The target was a bacterial DNA-binding ferritin-like protein.

Target sequence: MMELNKIGIEVDVATEIAEKLNDLSANYHIFYQNVRGFHWNIKGKNFFALHPKFEELYTQSFEDIDKIAERIRALGFIPKHAYSDFIRTSDIKEMKDITDEITCVKDTLQNLSILIFKEKEIMKLTADGHDDGTNNMVNDFIEDHEKQVWMLSAFLNQ

Starting minibinder sequence: GAFAADLTEEEIAEVPRQLKQALDAGDTAQLDAILEEFAEDEDFMDQLGAFVLFFGTPEDLARQKRVQARARAR

This is the structural model for those sequences.
């Protein structure tokens, strides 16, 4: 007989969802810090547009990080919270000393694709496991990230 | 290259804030005033175009492109 957690999700399913959310969270933390670095250090003729654009991106990522951590708690688990755990877990790699605007945008696009891939995995898992709350939260992330891919791609094609 | 129009440090900081405010509010009069102020500065209008791409609507971008096109035709 499958046990349900306190919010009515099967414990085995909630365990797998929390593991994937912790993986997503680690990638979000590295993405967040990379984009903050881009915001601080970017150089070039498009500084006027890119400086606030990267600020918008990391500001949203900061809010999303909190939502992920609190969802992990709601599922009955403890979110990862040490920098070393984020670095070890993340598929997104730290970017150091990058000031070139084209490089910053291309890196951001590559890493958005990593986030979207992981989010789509969670969408399938949460749909199959009847975790509507996580499904809705991650669907909102996908919608925003796909829009950002479009906007950043349009910037590169100008 | 040099930042077009030799903008002061205050103008560099203030124009993005004013432009963002106009775009967020849907204030087309303020948007037009900003665009027309810099209409003759092609390099800066290119930068405003990228800003409007990121933070405006497709209609806002079309408006920026029309101002830029009119200035080029003069």
């Amino acid at each position: 007989m499958m046990e349900l957690n306190k919010i009515g999700i099967e414990v085995d399913v909630a365990t797998e969802i929390a593991e994937k959310l912790n993986d997503l969270s680690a990638n979000y933390h590295i993405f967040y810090q990379n984009v903050r670095g881009f915001h601080w250090n970017i150089k070039g003729k498009n500084f006027f547009a890119l400086h606030p654009k990267f600020e918008e991106l990391y500001t949203q990522s900061f809010e999303d990080i909190d939502k992920i951590a609190e969802r992990i708690r709601a599922l009955g688990f403890i979110p990862k919270h040490a920098y070393s755990d984020f670095i070890r877990t993340s598929d997104i790699k730290e970017m150091k000393d990058i000031t070139d605007e084209i490089t910053c945008v291309k890196d951001t696009l590559q890493n958005l694709s990593i986030l979207i891939f992981k989010e789509k995995e969670i969408m399938k898992l949460t749909a199959d496991g009847h975790d509507d709350g996580t499904n809705n939260m991650v669907n909102d992330f996908i919608e925003d990230h796909e829009k950002q891919v479009w906007m950043l791609s349009a910037f590169l094609n100008q | 290259g040099a930042f077009a129009a030799d903008l002061t440090e205050e103008e560099i900081a203030e124009v993005p804030r004013q432009l963002k405010q106009a775009l967020d509010a849907g204030d087309t009069a303020q948007l037009d005033a900003i665009l027309e102020e810099f209409a003759e500065d092609e390099d800066f209008m290119d930068q405003l175009g990228a800003f409007v791409l990121f933070f405006g609507t497709p209609e806002d971008l079309a408006r920026q492109k029309r101002v830029q096109a009119r200035a080029r035709a003069r």

All structures and changes in binding described here were predicted by computation, not measured.

The first candidate carried Q47F, A50Y and F55N, all in the binder's third helix, and predicted affinity fell. Neither it nor the starting design could be placed reliably on the target, so contacts could not explain why adding two aromatic rings and removing another was unfavorable. The starting design remained the parent sequence.

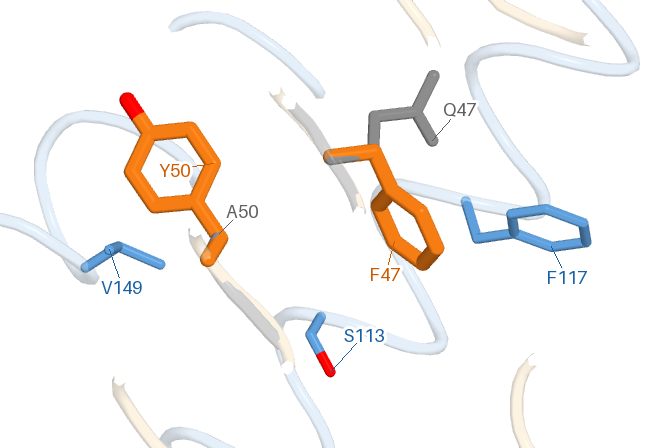
Binder edits Q47F and A50Y with target S113, F117 and V149, the old binder laid onto the new pose, with old side chains in gray, new ones in orange and target residues in blue. In every panel, a dashed line is a polar contact in that particular model; the text goes by what most predictions agree on, which may be fewer bonds.

F54Y with F55G also lowered predicted affinity. These edits added a hydroxyl to one ring in helix 3 and removed the neighboring side chain altogether. Glycine tends to destabilize a helix, which may have contributed, but the binding mode was still unresolved.

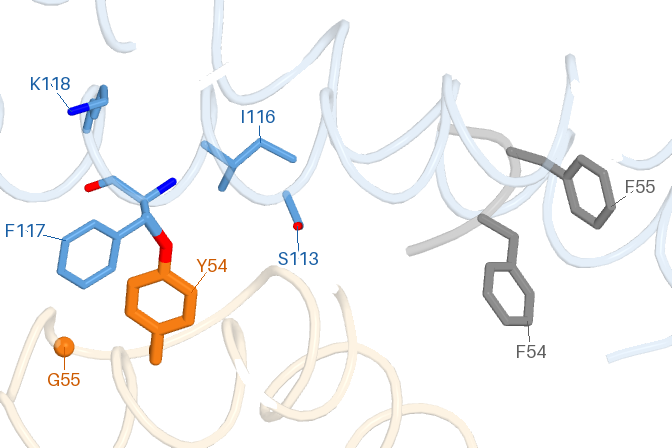
Binder edits F54Y and F55G with target S113, I116, F117 and K118, the old binder superposed on the new pose.

With F44I and F55I, predicted affinity again fell. Isoleucine kept both helix 3 positions hydrophobic while replacing flat rings with smaller, β-branched side chains. There was no dependable complex in which to trace the loss, and the parent sequence stayed as it was.

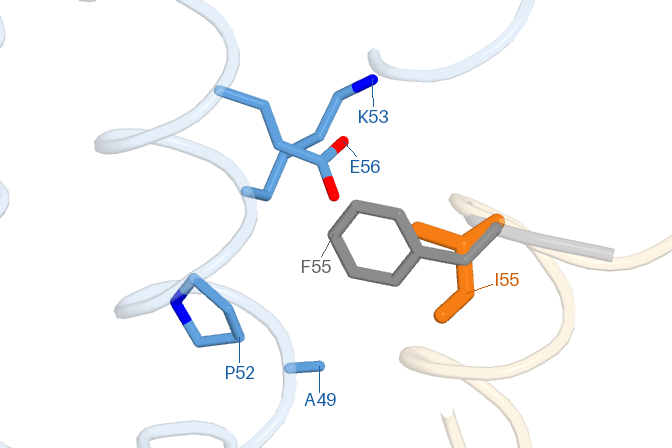
Binder edit F55I with target A49, P52, K53 and E56.

The next candidate combined E42D and F44Y in helix 3 with K65R in helix 4, and predicted affinity rose. For the first time the binder settled into a well-defined position on the target. The edited residues explained little of this: D42 and Y44 made no persistent contact, and R65 only grazed target Q158. These conservative changes may have acted indirectly, through the way the binder presented helix 3. All three entered the parent sequence.

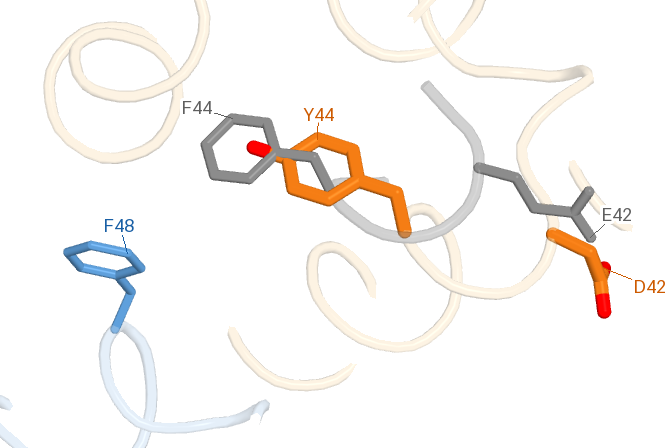
Binder edits F44Y and E42D with target F48.

D43T, A50R and F54I together sent predicted affinity sharply down. In the parent sequence, binder F54 nestled among target A49, L50, K53, M151, L152 and F155, a largely hydrophobic patch formed by two helical segments. Binder A50 lay against target F155, while D43 had no lasting partner. The candidate no longer docked convincingly. Losing the ring from that patch or forcing a long, charged arginine against F155 could each have been responsible.

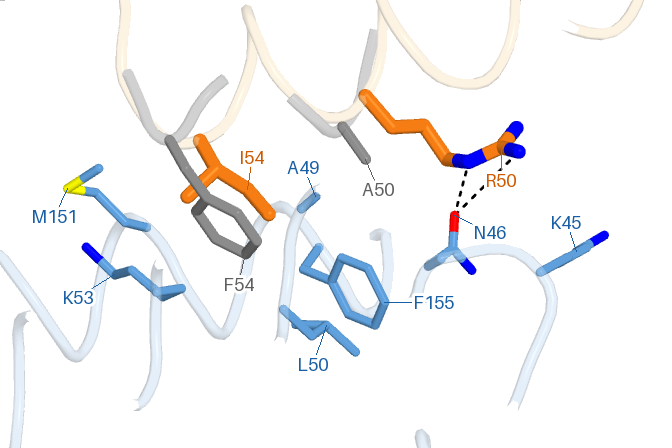
Binder edits F54I and A50R with target K45, N46, A49, L50, K53, M151 and F155.

Pairing L53F in helix 3 with R65L in helix 4 produced a large fall in predicted affinity. Binder L53 had rested on target A154 and F155, and R65 had brushed target Q158; afterwards the whole placement became uncertain. A rigid phenyl ring may have been too bulky for the space that leucine filled, although the loss of the arginine could not be discounted.

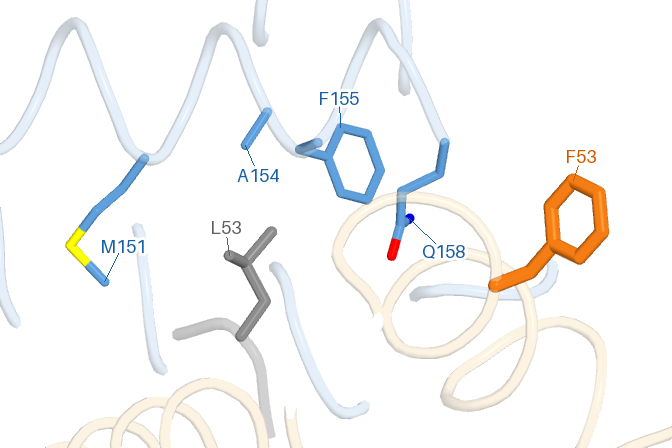
Binder edit L53F with target M151, A154, F155 and Q158, the candidate laid onto the earlier design's pose.

In helix 1, E9Q and P16Y raised predicted affinity substantially. Binder P16 had already touched target F48, and Y16 kept that contact with a much larger, aromatic side chain. Position 9, previously out of contact, now just reached F48. Binder I12 and A13 also closed onto that ring, while binder F51 let go of it, so helix 1 took over this part of the interface. Tyrosine plausibly offered F48 a better surface, and removing a proline may have regularized the helix, though neither edit was tested alone. Both were carried forward.

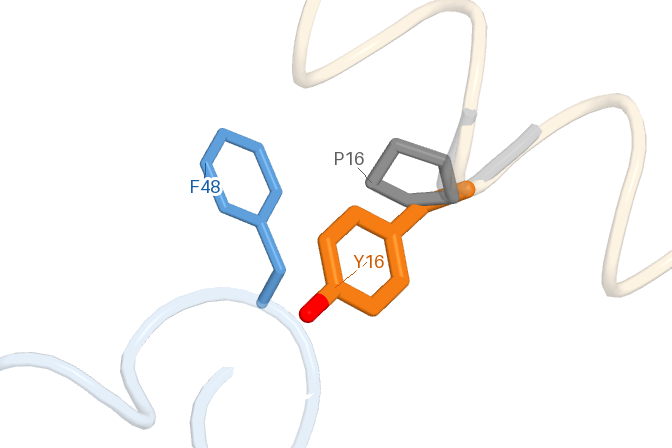
Binder edit P16Y with target F48.

Y16W and L53Y came next, and predicted affinity fell steeply from that of the new parent sequence. Binder Y16 had lain on target F48, and L53 on target A154 and F155, but with both side chains enlarged no trustworthy pose emerged. This echoed L53F and suggested that an aromatic ring suited position 53 poorly, although tryptophan could also have crowded the helix 1 contact.

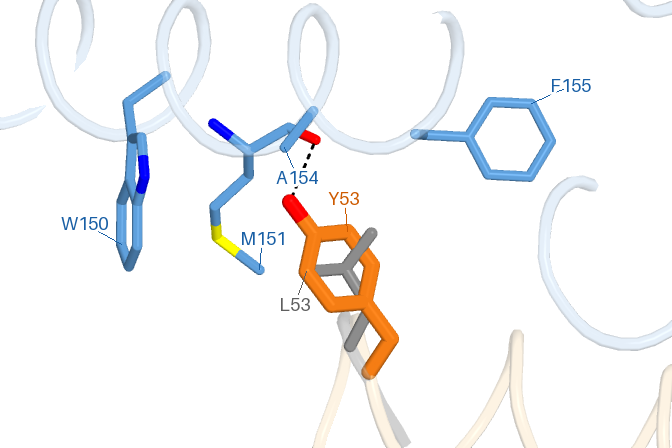
Binder edit L53Y with target W150, M151, A154 and F155.

For A13M with F55D, the result was a large drop in predicted affinity. In helix 1, M13 still met target F48, as the alanine had. In helix 3, however, F55 had leaned on target P52 and K53, and D55 held on to neither. A proline ring and the aliphatic stem of a lysine offer nonpolar surface, so the lost phenyl ring was the likelier cause. The aspartate formed no salt bridge with K53 to compensate.

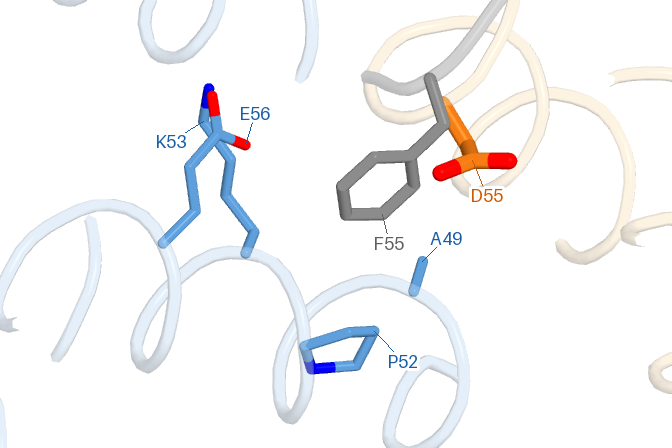
Binder edit F55D with target A49, P52, K53 and E56.

Q30R in helix 2 and D43E in helix 3 brought a rise in predicted affinity. Position 30 had no stable contact with the target before or after. At position 43, the longer glutamate made glancing contact with K45 in a target loop, which the aspartate had not. Opposite charges drawing closer may have helped, but so light a contact was a thin explanation. Both edits joined the parent sequence.

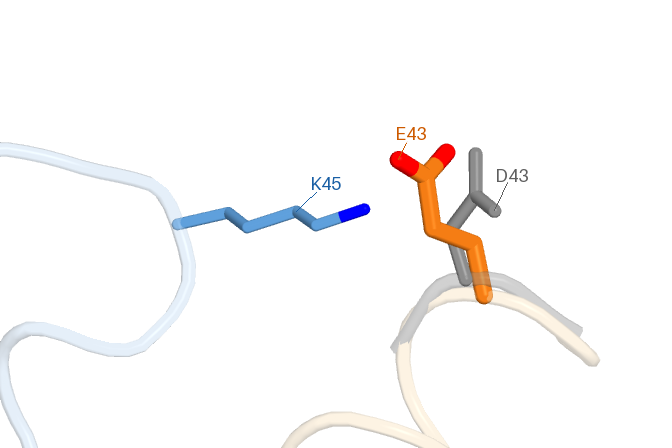
Binder edit D43E with target K45.

When Y16F was combined with the reversion E43D, predicted affinity fell. Binder F16 still sat against target F48, and D43 now formed a salt bridge with target K45, so the contacts did not account for the decline. The tyrosine hydroxyl may have mattered, and an exposed salt bridge often yields little because both charges must shed water to form it.

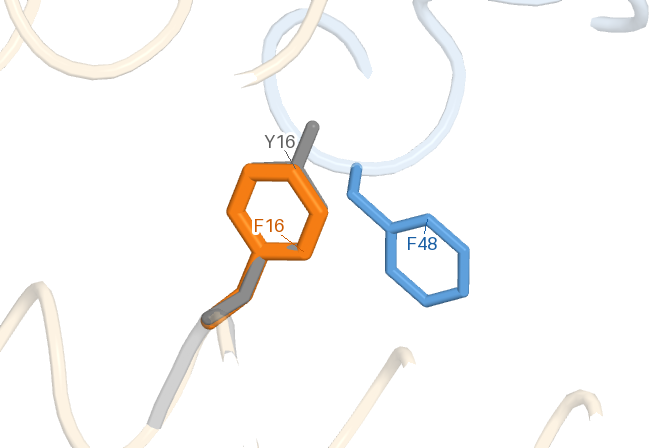
Binder edit Y16F with target F48.

I12E and L53I left predicted affinity essentially unchanged. Binder E12 stayed against target F48, presumably through its methylene groups, and binder F51 regained contact with that ring. I53 kept target A154 but exchanged F155 for M151 and Q158. The interface seemed able to absorb this rearrangement, but with no net gain the edits were not retained.

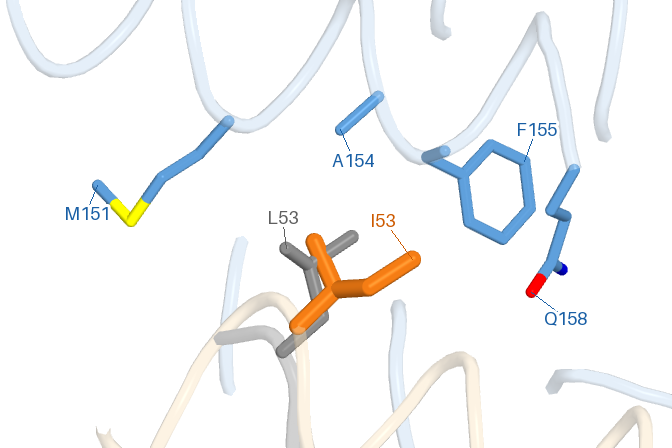
Binder edit L53I with target M151, A154, F155 and Q158.

The helix 3 pair Q47H and F54L cut predicted affinity sharply. Histidine lay against target K45 just as glutamine had. L54, by contrast, kept target A49, K53 and F155 but lost L50, M151 and L152, and a renewed contact between binder F51 and target F48 did not make up the difference. Leucine apparently lacked the reach and flat surface to fill the patch, consistent with the earlier candidate containing F54I.

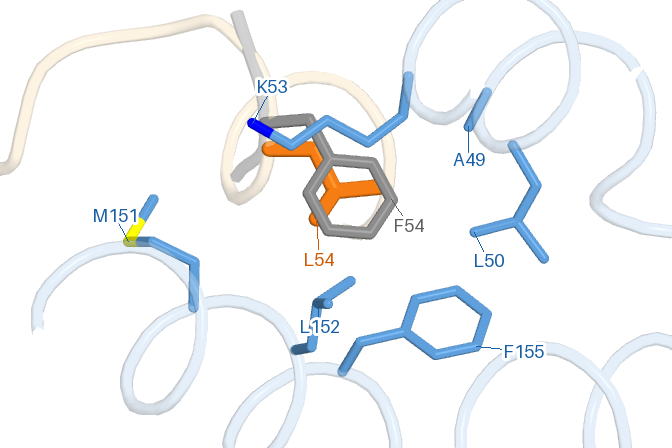
Binder edit F54L with target A49, L50, K53, M151, L152 and F155.

With Y16L and Y44F, predicted affinity fell a long way. Binder L16 still touched target F48, but binder A13 lost its contact with that ring, suggesting a looser fit for helix 1. Position 44 made no regular contact in either form. That pointed toward the loss of the aromatic side chain at 16, although Y44 had arrived with the first well-defined pose and might have had an indirect role.

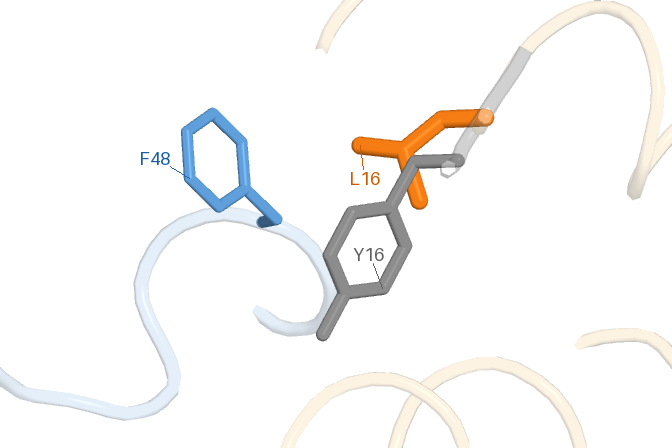
Binder edit Y16L with target F48.

A candidate bearing Y16R, L53V and F55L showed a steep fall in predicted affinity. The original side chains had covered separate parts of the target: Y16 at F48, L53 at A154 and F155, and F55 at P52 and K53. With a charge at the first position and smaller side chains at the others, the binder could not be positioned with any certainty. Reduced hydrophobic contact was a reasonable inference, but no single edit could be blamed.

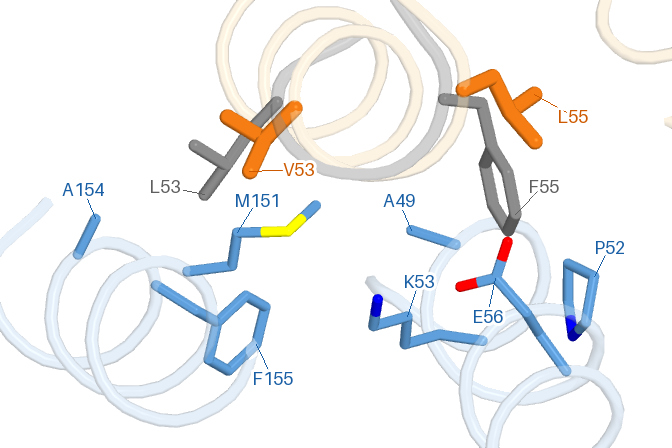
Binder edits L53V and F55L with target A49, P52, K53, E56, M151, A154 and F155, the candidate superposed on the earlier design's pose.

D46Q and A50W, both in helix 3, lowered predicted affinity. Position 46 lost its faint contact with target Q158. W50 kept the alanine's contact with target F155 and spread onto A154, while binder L53 left both residues for target W150. The indole seemed to have displaced its neighbor from surface the binder already covered, and these edits were dropped.

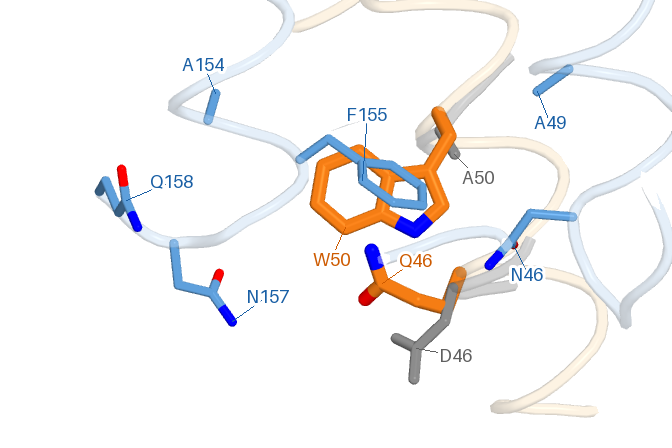
Binder edits A50W and D46Q with target N46, A49, A154, F155, N157 and Q158.

The best design overall carried E9Q, P16Y, Q30R, E42D, D43E, F44Y and K65R. Its predicted affinity was far above that of the starting design, and its interface was modelled with confidence.

Final sequence: GAFAADLTQEEIAEVYRQLKQALDAGDTARLDAILEEFAEDDEYMDQLGAFVLFFGTPEDLARQRRVQARARAR

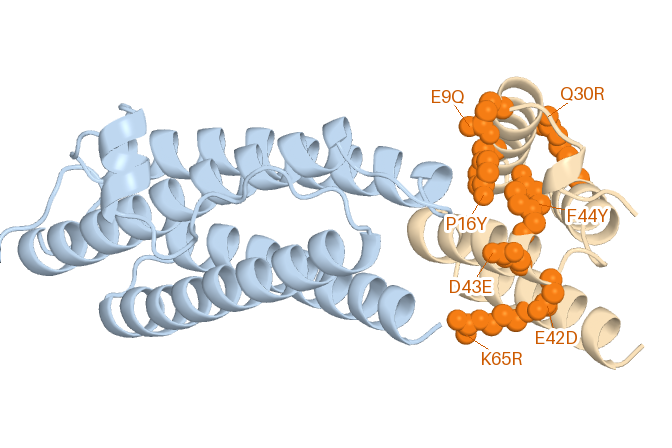
The whole final complex, with the target in pale blue, the binder in pale orange and side chains that differ from the start as orange spheres.

The predictions favored a mainly hydrophobic interface built from two binder helices, though the preference at each position was inferred from edits made in combination. On helix 3, they favored phenylalanine at 54 to span target A49, L50, K53, M151, L152 and F155, and another at 55 to cover target P52 and K53. Beside target A154 and F155, they preferred a small alanine at 50 and a medium aliphatic side chain at 53, with isoleucine tolerated in place of leucine. Binder Q47 on target K45 and binder F51 on target A49 completed that face. On helix 1, they favored tyrosine at 16, supported by I12 and A13, around target F48.

The changes to avoid, on these predictions, were replacing the phenylalanine at binder position 54 or 55, adding bulk at 50, putting an aromatic ring at 53 and giving up Y16. A new salt bridge at the rim was no guarantee of higher predicted affinity, which more consistently went with keeping the nonpolar side chains closely fitted to the target.